The target is a transposase zinc-ribbon domain-containing protein from Bacteroidota. The site in question takes in a helical stretch of lysines and leucines, along with neighbouring strands and loops that mix hydrophobic and charged side chains.

The target sequence is: MKERFLDQNFRLSHFQTDVWIICPCCLKKATTKVDYEGKHAKLTCLHCGYNKETSTGDLHMAADGYFGAELWLQAPFKDEMFWAFNFEHLLYLESYISANLREHKDRSHYTLLEKLPKFYHLAKNREALLKLIEKLKNKN

The starting binder is an antibody Fv, numbered sequentially along each chain: VH: QVQLQESGPGLVKPSQTLSLTCSFSGFSLSKFVIRNGWIRQPSGKGLEWLAHIVNKRFMFYNPSLKSRLTISKDTSKNQVSLKITSVTAADTAVYFCARLTRAQGAFSSWGQGTLVTVSS VL: DIQMTQSTSSLSASVGDRVTITCRASQSISGSVNWYQQKPGKAVKLLIYWSDFDWSGVPSRFSGSGSGTDYTLTISSLQQEDFATYFCQQSYIAELTFGQGTKLEIK

Here is the predicted structure of the unmutated complex.
Amino acid sequence: MKERFLDQNFRLSHFQTDVWIICPCCLKKATTKVDYEGKHAKLTCLHCGYNKETSTGDLHMAADGYFGAELWLQAPFKDEMFWAFNFEHLLYLESYISANLREHKDRSHYTLLEKLPKFYHLAKNREALLKLIEKLKNKN
Amino acid sequence: QVQLQESGPGLVKPSQTLSLTCSFSGFSLSKFVIRNGWIRQPSGKGLEWLAHIVNKRFMFYNPSLKSRLTISKDTSKNQVSLKITSVTAADTAVYFCARLTRAQGAFSSWGQGTLVTVSS
Amino acid sequence: DIQMTQSTSSLSASVGDRVTITCRASQSISGSVNWYQQKPGKAVKLLIYWSDFDWSGVPSRFSGSGSGTDYTLTISSLQQEDFATYFCQQSYIAELTFGQGTKLEIK
């Protein structure tokens, strides 16, 4: 791989408002969304028709949090858990992990990449993580 | 590491309710929701999934055993329980509790199992 | 529901052999298959999850493969401690089902 990763300095909160989850009723993919201005969150499953809405109140969290839902994009990796909120987030992590060159030496920001667990950064894990990501990308 | 241990009555009479408890412990300060389930194995036979529970809210049951099963979770006691009503000799088996991975539905940690015999 | 069939109920093999255990689903399950090892008097162990990922601490001689309806567990060089019963299990739908098991015995 010869691609240079151009870090866009995204924070985790960039990805948190549209989150893919495991439907609690049928276990297929469902979505959660949050509108912070409107103070409401919505869970929608198009496979079985389960849906739920709730007020966010004063809580500011990722869309899945308002429903206690489990993420669709997750899998164990050794003694850790790999996860992403949605497809855009998954692709962002893939781009970082696959790149030969990473711009992280002079950073002191609160970006998503700087807060990742160590195992995401280890070169020895790259091939296995990319295999795991490829399977998640092809998950129904 | 999460460890699981089944506790059950050993012997149950036909038509009674079989009650099982799984106690779990470990120093895993879980960073994710733990799913818990029950599997049984009659002597000399294969494994049969019975039920699993997610967040005390959502329960999934083996359809062939339909309304005879109730699974519940008490997080304050670190326990998961299973009840099987109206038991018959066909319910004689070793009963296992296990932890389920979230997205892959794999039984990642199993108890040692407890034998339950249904006999007059 | 989805039936999982392990057509071979027992296999005989010698230490050092390459062993393949097969599992067939009644419909396509998109790699949603897990493999377990059961020995008498011991807890059941997860070996392979999601078709071809090794669970933590599982020896590298165990591998999984397959797609669609047909899945395999392979032991590349059989060891004395590998004589056990092996089960596949699908998780494609909410109703979880196991294969009947394949007992691996000393030849």
């Amino acid at each position: 791989m010869k691609e240079r990763f151009l870090d866009q300095n995204f924070r985790l909160s960039h990805f948190q408002t549209d989150v893919w989850i495991i439907c609690p009723c049928c276990l297929k993919k469902a979505t959660t969304k949050v509108d912070y201005e409107g103070k409401h969150a919505k869970l929608t499953c198009l496979h079985c028709g389960y849906n739920k809405e709730t007020s966010t109140g004063d809580l500011h969290m990722a869309a899945d949090g308002y429903f206690g839902a489990e993420l669709w994009l997750q899998a164990p990796f050794k003694d850790e858990m790999f996860w992403a909120f949605n497809f855009e987030h998954l692709l962002y992590l893939e781009s970082y992990i696959s790149a030969n060159l990473r711009e992280h030496k002079d950073r002191s920001h609160y970006t998503l990449l700087e807060k990742l667990p160590k195992f995401y950064h280890l070169a020895k894990n790259r091939e296995a993580l990319l295999k795991l990501i490829e399977k998640l990308k092809n998950k129904n | 590491q999460v460890q699981l241990q089944e506790s059950g009555p050993g012997l149950v009479k036909p038509s009674q309710t079989l009650s099982l408890t799984c106690s779990f412990s470990g120093f895993s300060l879980s960073k994710f929701v733990i799913r818990n389930g029950w599997i049984r194995q009659p002597s000399g036979k294969g494994l049969e999934w019975l039920a699993h529970i997610v967040n005390k809210r959502f329960m999934f049951y083996n359809p062939s055993l339909k309304s005879r099963l109730t699974i519940s979770k008490d997080t304050s006691k670190n326990q998961v329980s299973l009840k099987i009503t109206s038991v018959t000799a066909a319910d004689t088996a070793v009963y296992f509790c296990a932890r389920l991975t979230r997205a892959q539905g794999a039984f990642s940690s199993w108890g040692q199992g407890t034998l339950v015999t249904v006999s007059s | 529901d989805i039936q999982m069939t392990q057509s071979t109920s027992s296999l005989s093999a010698s230490v050092g052999d390459r062993v393949t255990i097969t599992c067939r689903a009644s419909q396509s399950i998109s790699g949603s298959v897990n493999w377990y090892q059961q020995k008498p008097g011991k807890a059941v162990k997860l070996l392979i999850y999601w078709s071809d990922f090794d669970w933590s601490g599982v020896p590298s001689r165990f591998s999984g493969s397959g797609s669609g309806t047909d899945y395999t567990l392979t032991i590349s060089s059989l060891q004395q401690e590998d004589f056990a019963t092996y089960f596949c299990q699908q998780s494609y739908i909410a109703e979880l089902t196991f294969g009947q098991g394949t007992k691996l015995e000393i030849k």

Nothing here is measured at the bench: the structures and the effects on binding are all computed predictions. The starting design, the running best at the outset, has no reliable placement on the target.

The first variant is heavy-chain R35F, which replaces a CDR-H1 arginine of unknown contacts with an aromatic ring. It underperforms the start in silico. The pose remains uncertain, so there is no structural explanation to offer.

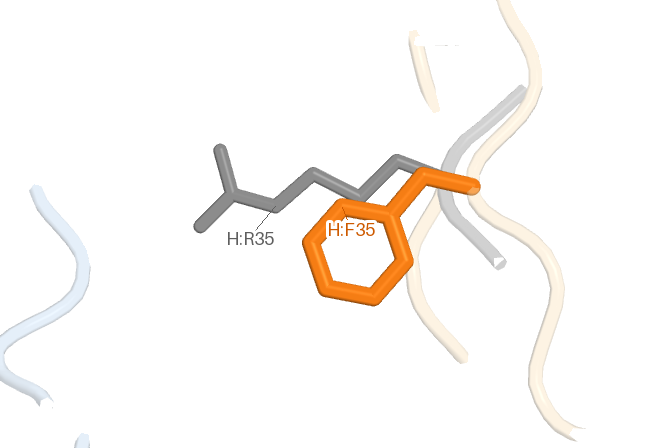
Heavy-chain R35F is shown with the old binder laid onto the new pose, old side chain gray and new one orange; target residues, blue in close-ups, are too distant to be drawn here. Throughout, dashed lines are the polar contacts of just the one model drawn; a bond that most other predictions lack is treated as absent in the text.

Light-chain D52W exchanges a small acid in CDR-L2, with no assignable partner, for a bulky indole. By the model, this variant is less likely to bind than the start. Without a dependable pose, lost charge and added bulk cannot be told apart as causes.

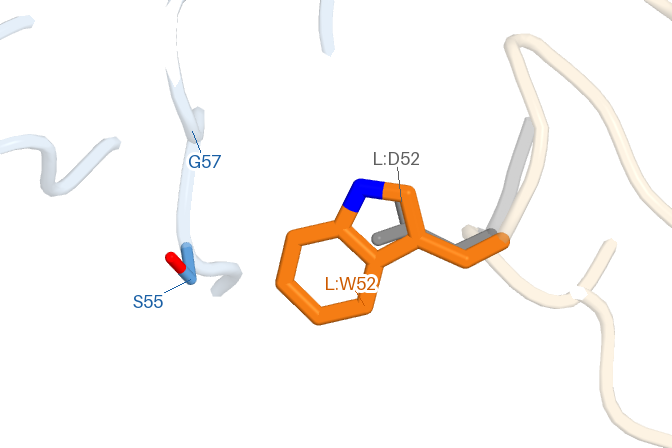
Light-chain D52W appears near target S55 and G57, with the old binder laid onto the new pose.

Light-chain W55Y/Y92P puts a smaller aromatic in CDR-L2 and a backbone-restricting proline in CDR-L3; neither old residue has a defined contact. The pair underperforms in silico. Placement is still doubtful, and this variant alone cannot pin the loss on either change.

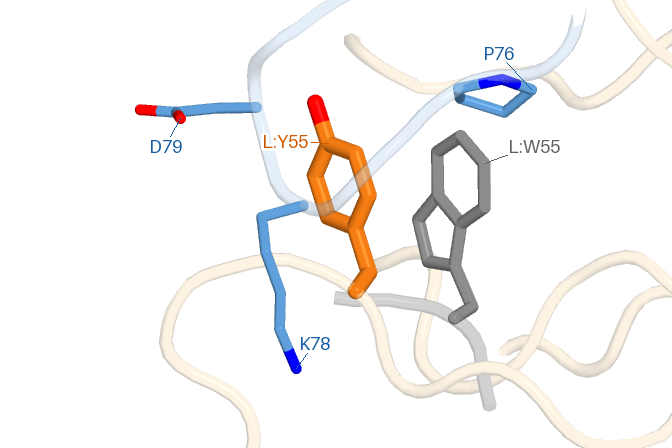
Light-chain W55Y is shown with target P76, K78 and D79.

Heavy-chain Q104N keeps the amide of a CDR-H3 glutamine, whose partners are undetermined, but shortens its reach by one methylene. The result is less likely to bind, by the model. Reach may matter here, though the pose is too unsure to show it.

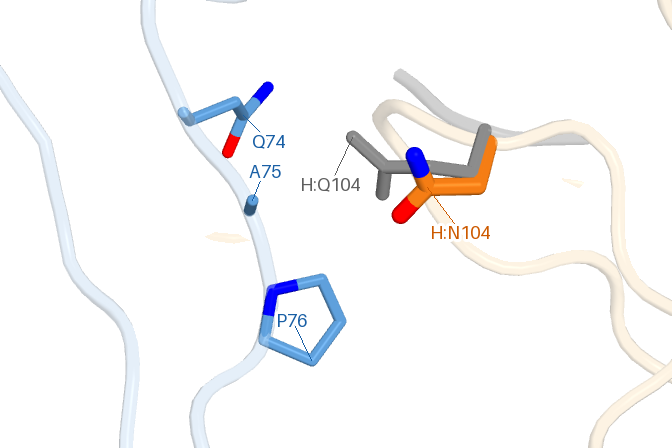
Heavy-chain Q104N is drawn beside target Q74, A75 and P76.

Next door, heavy-chain A103H puts an imidazole on an alanine that likewise has no established contacts. In silico it underperforms the start. The Fv has no settled position, so crowding by the ring is only a guess.

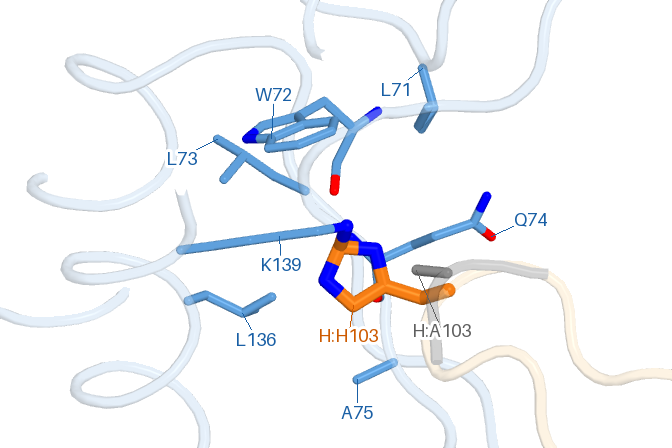
Heavy-chain A103H is shown among target L71, W72, L73, Q74, A75, L136 and K139.

Light-chain W55Y now comes on its own, the tryptophan's partners still unknown. The model rates it less likely to bind than the start, and offers no trustworthy contacts to say why. The tyrosine is thus unfavorable without light-chain Y92P, whose own effect stays unresolved.

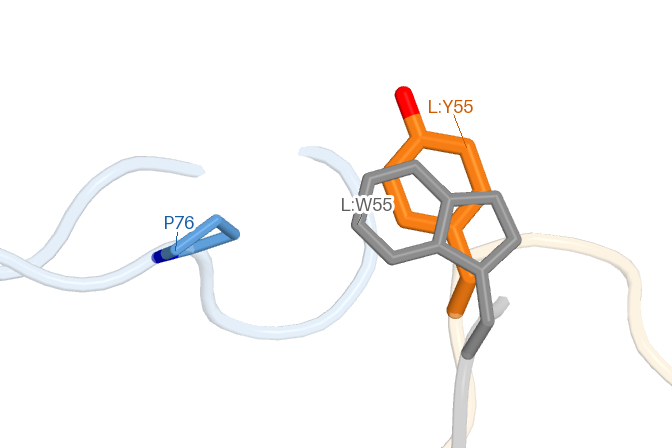
Light-chain W55Y is drawn with target P76.

Heavy-chain A103T returns to the unplaced CDR-H3 alanine with a small, branched alcohol. This variant underperforms in silico, again without a clear pose. Histidine and threonine are both larger and more polar than alanine, which suggests that the position prefers something small and nonpolar.

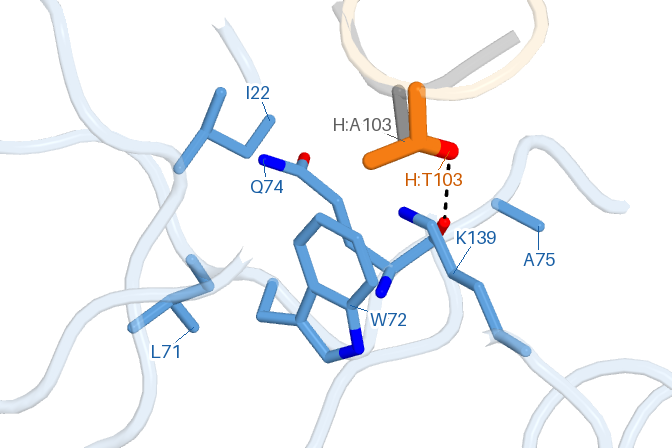
Heavy-chain A103T is shown among target I22, L71, W72, Q74, A75 and K139.

Light-chain F53Y adds a hydroxyl to a CDR-L2 ring with no known partner. By the model it is less likely to bind, so the start remains the running best. The uncertain placement leaves the cause open.

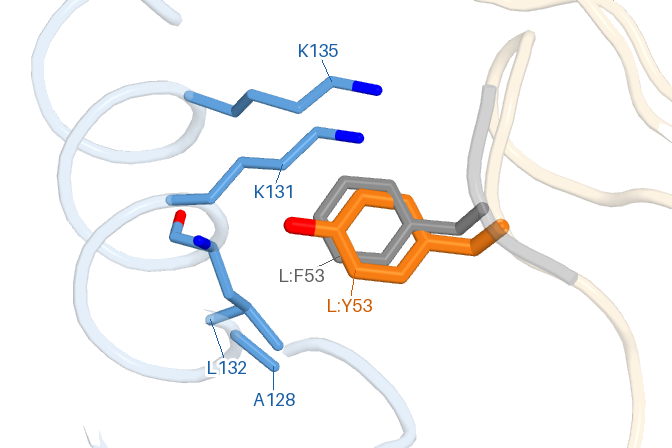
Light-chain F53Y is drawn with target A128, K131, L132 and K135.

Light-chain F53I replaces that same ring with a branched aliphatic side chain. It outperforms the start in silico by a large margin and becomes the running best. The Fv now takes a well-defined pose, with light-chain I53 resting against K131 and K135 on the target helix. Lysines have long hydrocarbon stems beneath their charges, and a compact isoleucine plausibly fits against these better than the ring of either phenylalanine or tyrosine.

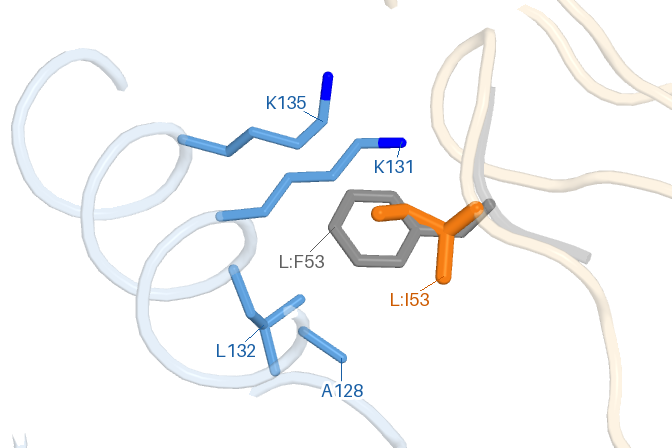
Light-chain F53I is drawn with target A128, K131, L132 and K135.

On that background, light-chain A94P alters a CDR-L3 alanine that only grazes target L27. The variant is about as likely to bind as the running best, by the model, and is not kept. Proline makes fuller contact with target L27, but that extra packing apparently adds little, or is offset by the constraint on the loop.

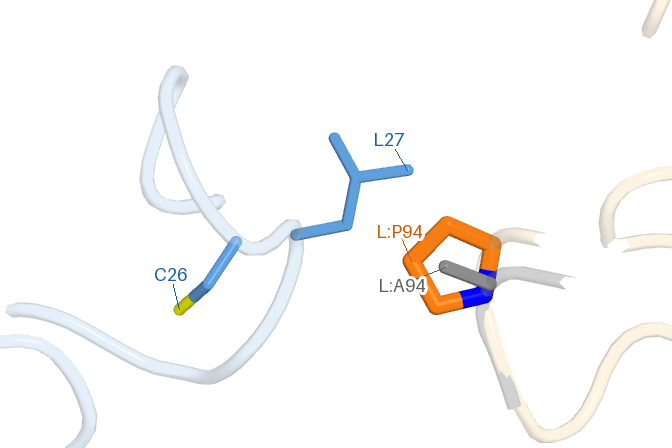
Light-chain A94P is shown beside target C26 and L27.

Heavy-chain R102L replaces a CDR-H3 arginine that lies against target E70 and Q74 and forms a salt bridge with E70. The model finds this variant more likely to bind, and the change is carried forward. The leucine still touches target E70 and now meets I22 and L27 on the target's strands. Covering those hydrophobic side chains probably repays the lost ion pair, since a surface salt bridge competes with water and often yields little net gain.

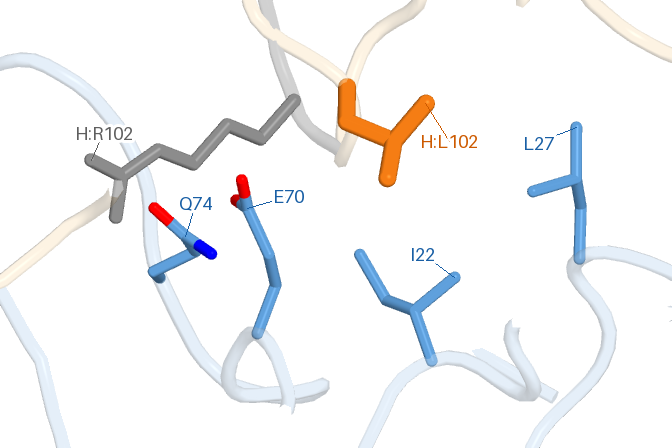
Heavy-chain R102L is shown with target I22, L27, E70 and Q74.

In CDR-H2, heavy-chain F58K puts a lysine where a phenylalanine sits against target P24, C25 and Y50. It underperforms the running best in silico and is dropped. The lysine finds no lasting partner, and the salt bridge from light-chain D52 to target K131 disappears too. A flexible, charged side chain seems a poor match for this largely nonpolar patch, and the loss on the other chain hints that the whole Fv shifts.

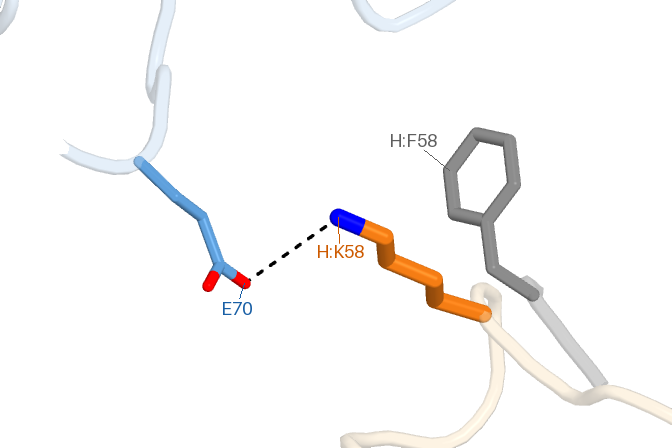
Heavy-chain F58K appears with target E70, the old binder laid onto the new pose.

Light-chain Y49N changes a framework tyrosine that both leans on target P76 and hydrogen-bonds to its backbone. By the model, the variant is far less likely to bind, and the tyrosine stays. Asparagine just brushes the proline and loses the hydrogen bond. Nearby, light-chain W50 comes off target L132, and light-chain D52 loses its backbone hydrogen bond and salt bridge with target K131. A new backbone hydrogen bond between light-chain Y92 and target K28 does not compensate. The tyrosine's long reach likely helps hold CDR-L2 in register with the helix.

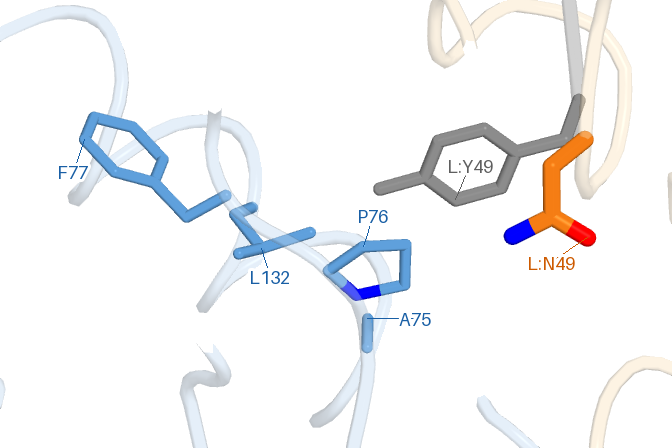
Light-chain Y49N is drawn with target A75, P76, F77 and L132.

Heavy-chain K56Q/G105L removes a charge from CDR-H2 and adds a hydrophobic side chain to CDR-H3, at positions that make no consistent contact with the target. Together they outperform the running best in silico, and both are kept. Heavy-chain Q56 still has no stable partner, while heavy-chain L105 lightly touches target L27, which hardly explains the gain. Less positive charge near a lysine-rich target could help, as could a less flexible CDR-H3, but neither change is tested alone.

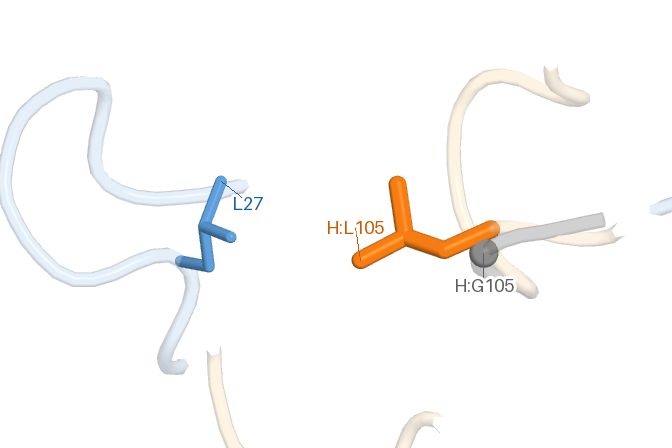
Heavy-chain G105L is shown beside target L27.

Heavy-chain T101I makes a CDR-H3 threonine that contacts target P76 larger and nonpolar, while keeping its branching. It performs about level with the running best in silico and is not adopted. Isoleucine meets the same proline. Elsewhere, heavy-chain F58 regains target Y50, and heavy-chain L102, which in the running best has moved onto target Q74, returns to I22 and L27. These arrangements appear roughly equivalent, and the threonine hydroxyl seems dispensable.

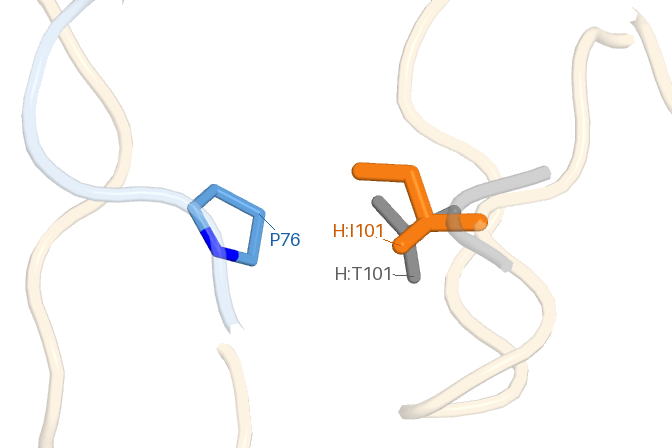
Heavy-chain T101I is drawn with target P76.

The best design overall combines light-chain F53I with heavy-chain K56Q/R102L/G105L. By the model, it is far more likely to bind than the start, and its interface is predicted with confidence.

Its sequence is: VH: QVQLQESGPGLVKPSQTLSLTCSFSGFSLSKFVIRNGWIRQPSGKGLEWLAHIVNQRFMFYNPSLKSRLTISKDTSKNQVSLKITSVTAADTAVYFCARLTLAQLAFSSWGQGTLVTVSS VL: DIQMTQSTSSLSASVGDRVTITCRASQSISGSVNWYQQKPGKAVKLLIYWSDIDWSGVPSRFSGSGSGTDYTLTISSLQQEDFATYFCQQSYIAELTFGQGTKLEIK

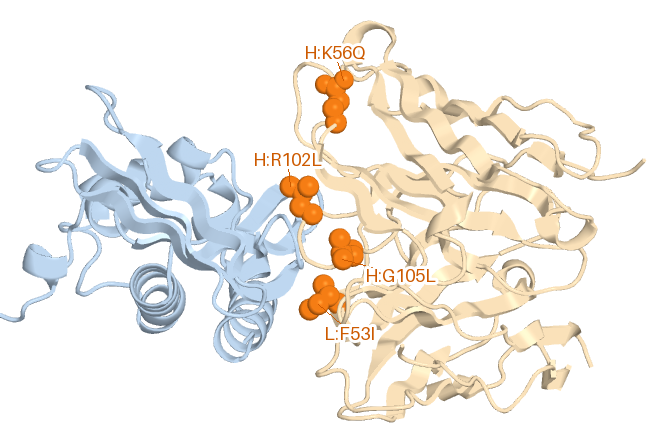
The whole final complex is shown with the target pale blue, the binder pale orange and the side chains that differ from the start as orange spheres.

The predictions favor a binder that grips the target helix through CDR-L2. Light-chain position 53 does best with a branched aliphatic side chain against target K131 and K135, while the acid of light-chain D52 pairs with both charges. Light-chain W50 spreads its large ring over target A75, L132, K135, L136 and K139.

Around target P76, they favor the ring and hydroxyl of light-chain Y49, the indole of light-chain W55, and threonine or isoleucine at heavy-chain position 101. On either side, heavy-chain Q104 hydrogen-bonds to the backbone of target Q74, and light-chain S56 to target D79. Toward the target's I22 to L27 segment, the preference is hydrophobic: heavy-chain F58 on target P24, heavy-chain F60 on target C25 and L27, and leucine over arginine at heavy-chain position 102, whether it settles there or on target Q74.

The changes most clearly predicted to weaken binding are shortening light-chain Y49 to asparagine and putting lysine in place of heavy-chain F58. With less structural support, the predictions also argue against an aromatic at light-chain position 52 or 53 or heavy-chain position 35, tyrosine for light-chain W55, a shorter amide at heavy-chain Q104, and larger, polar replacements for heavy-chain A103.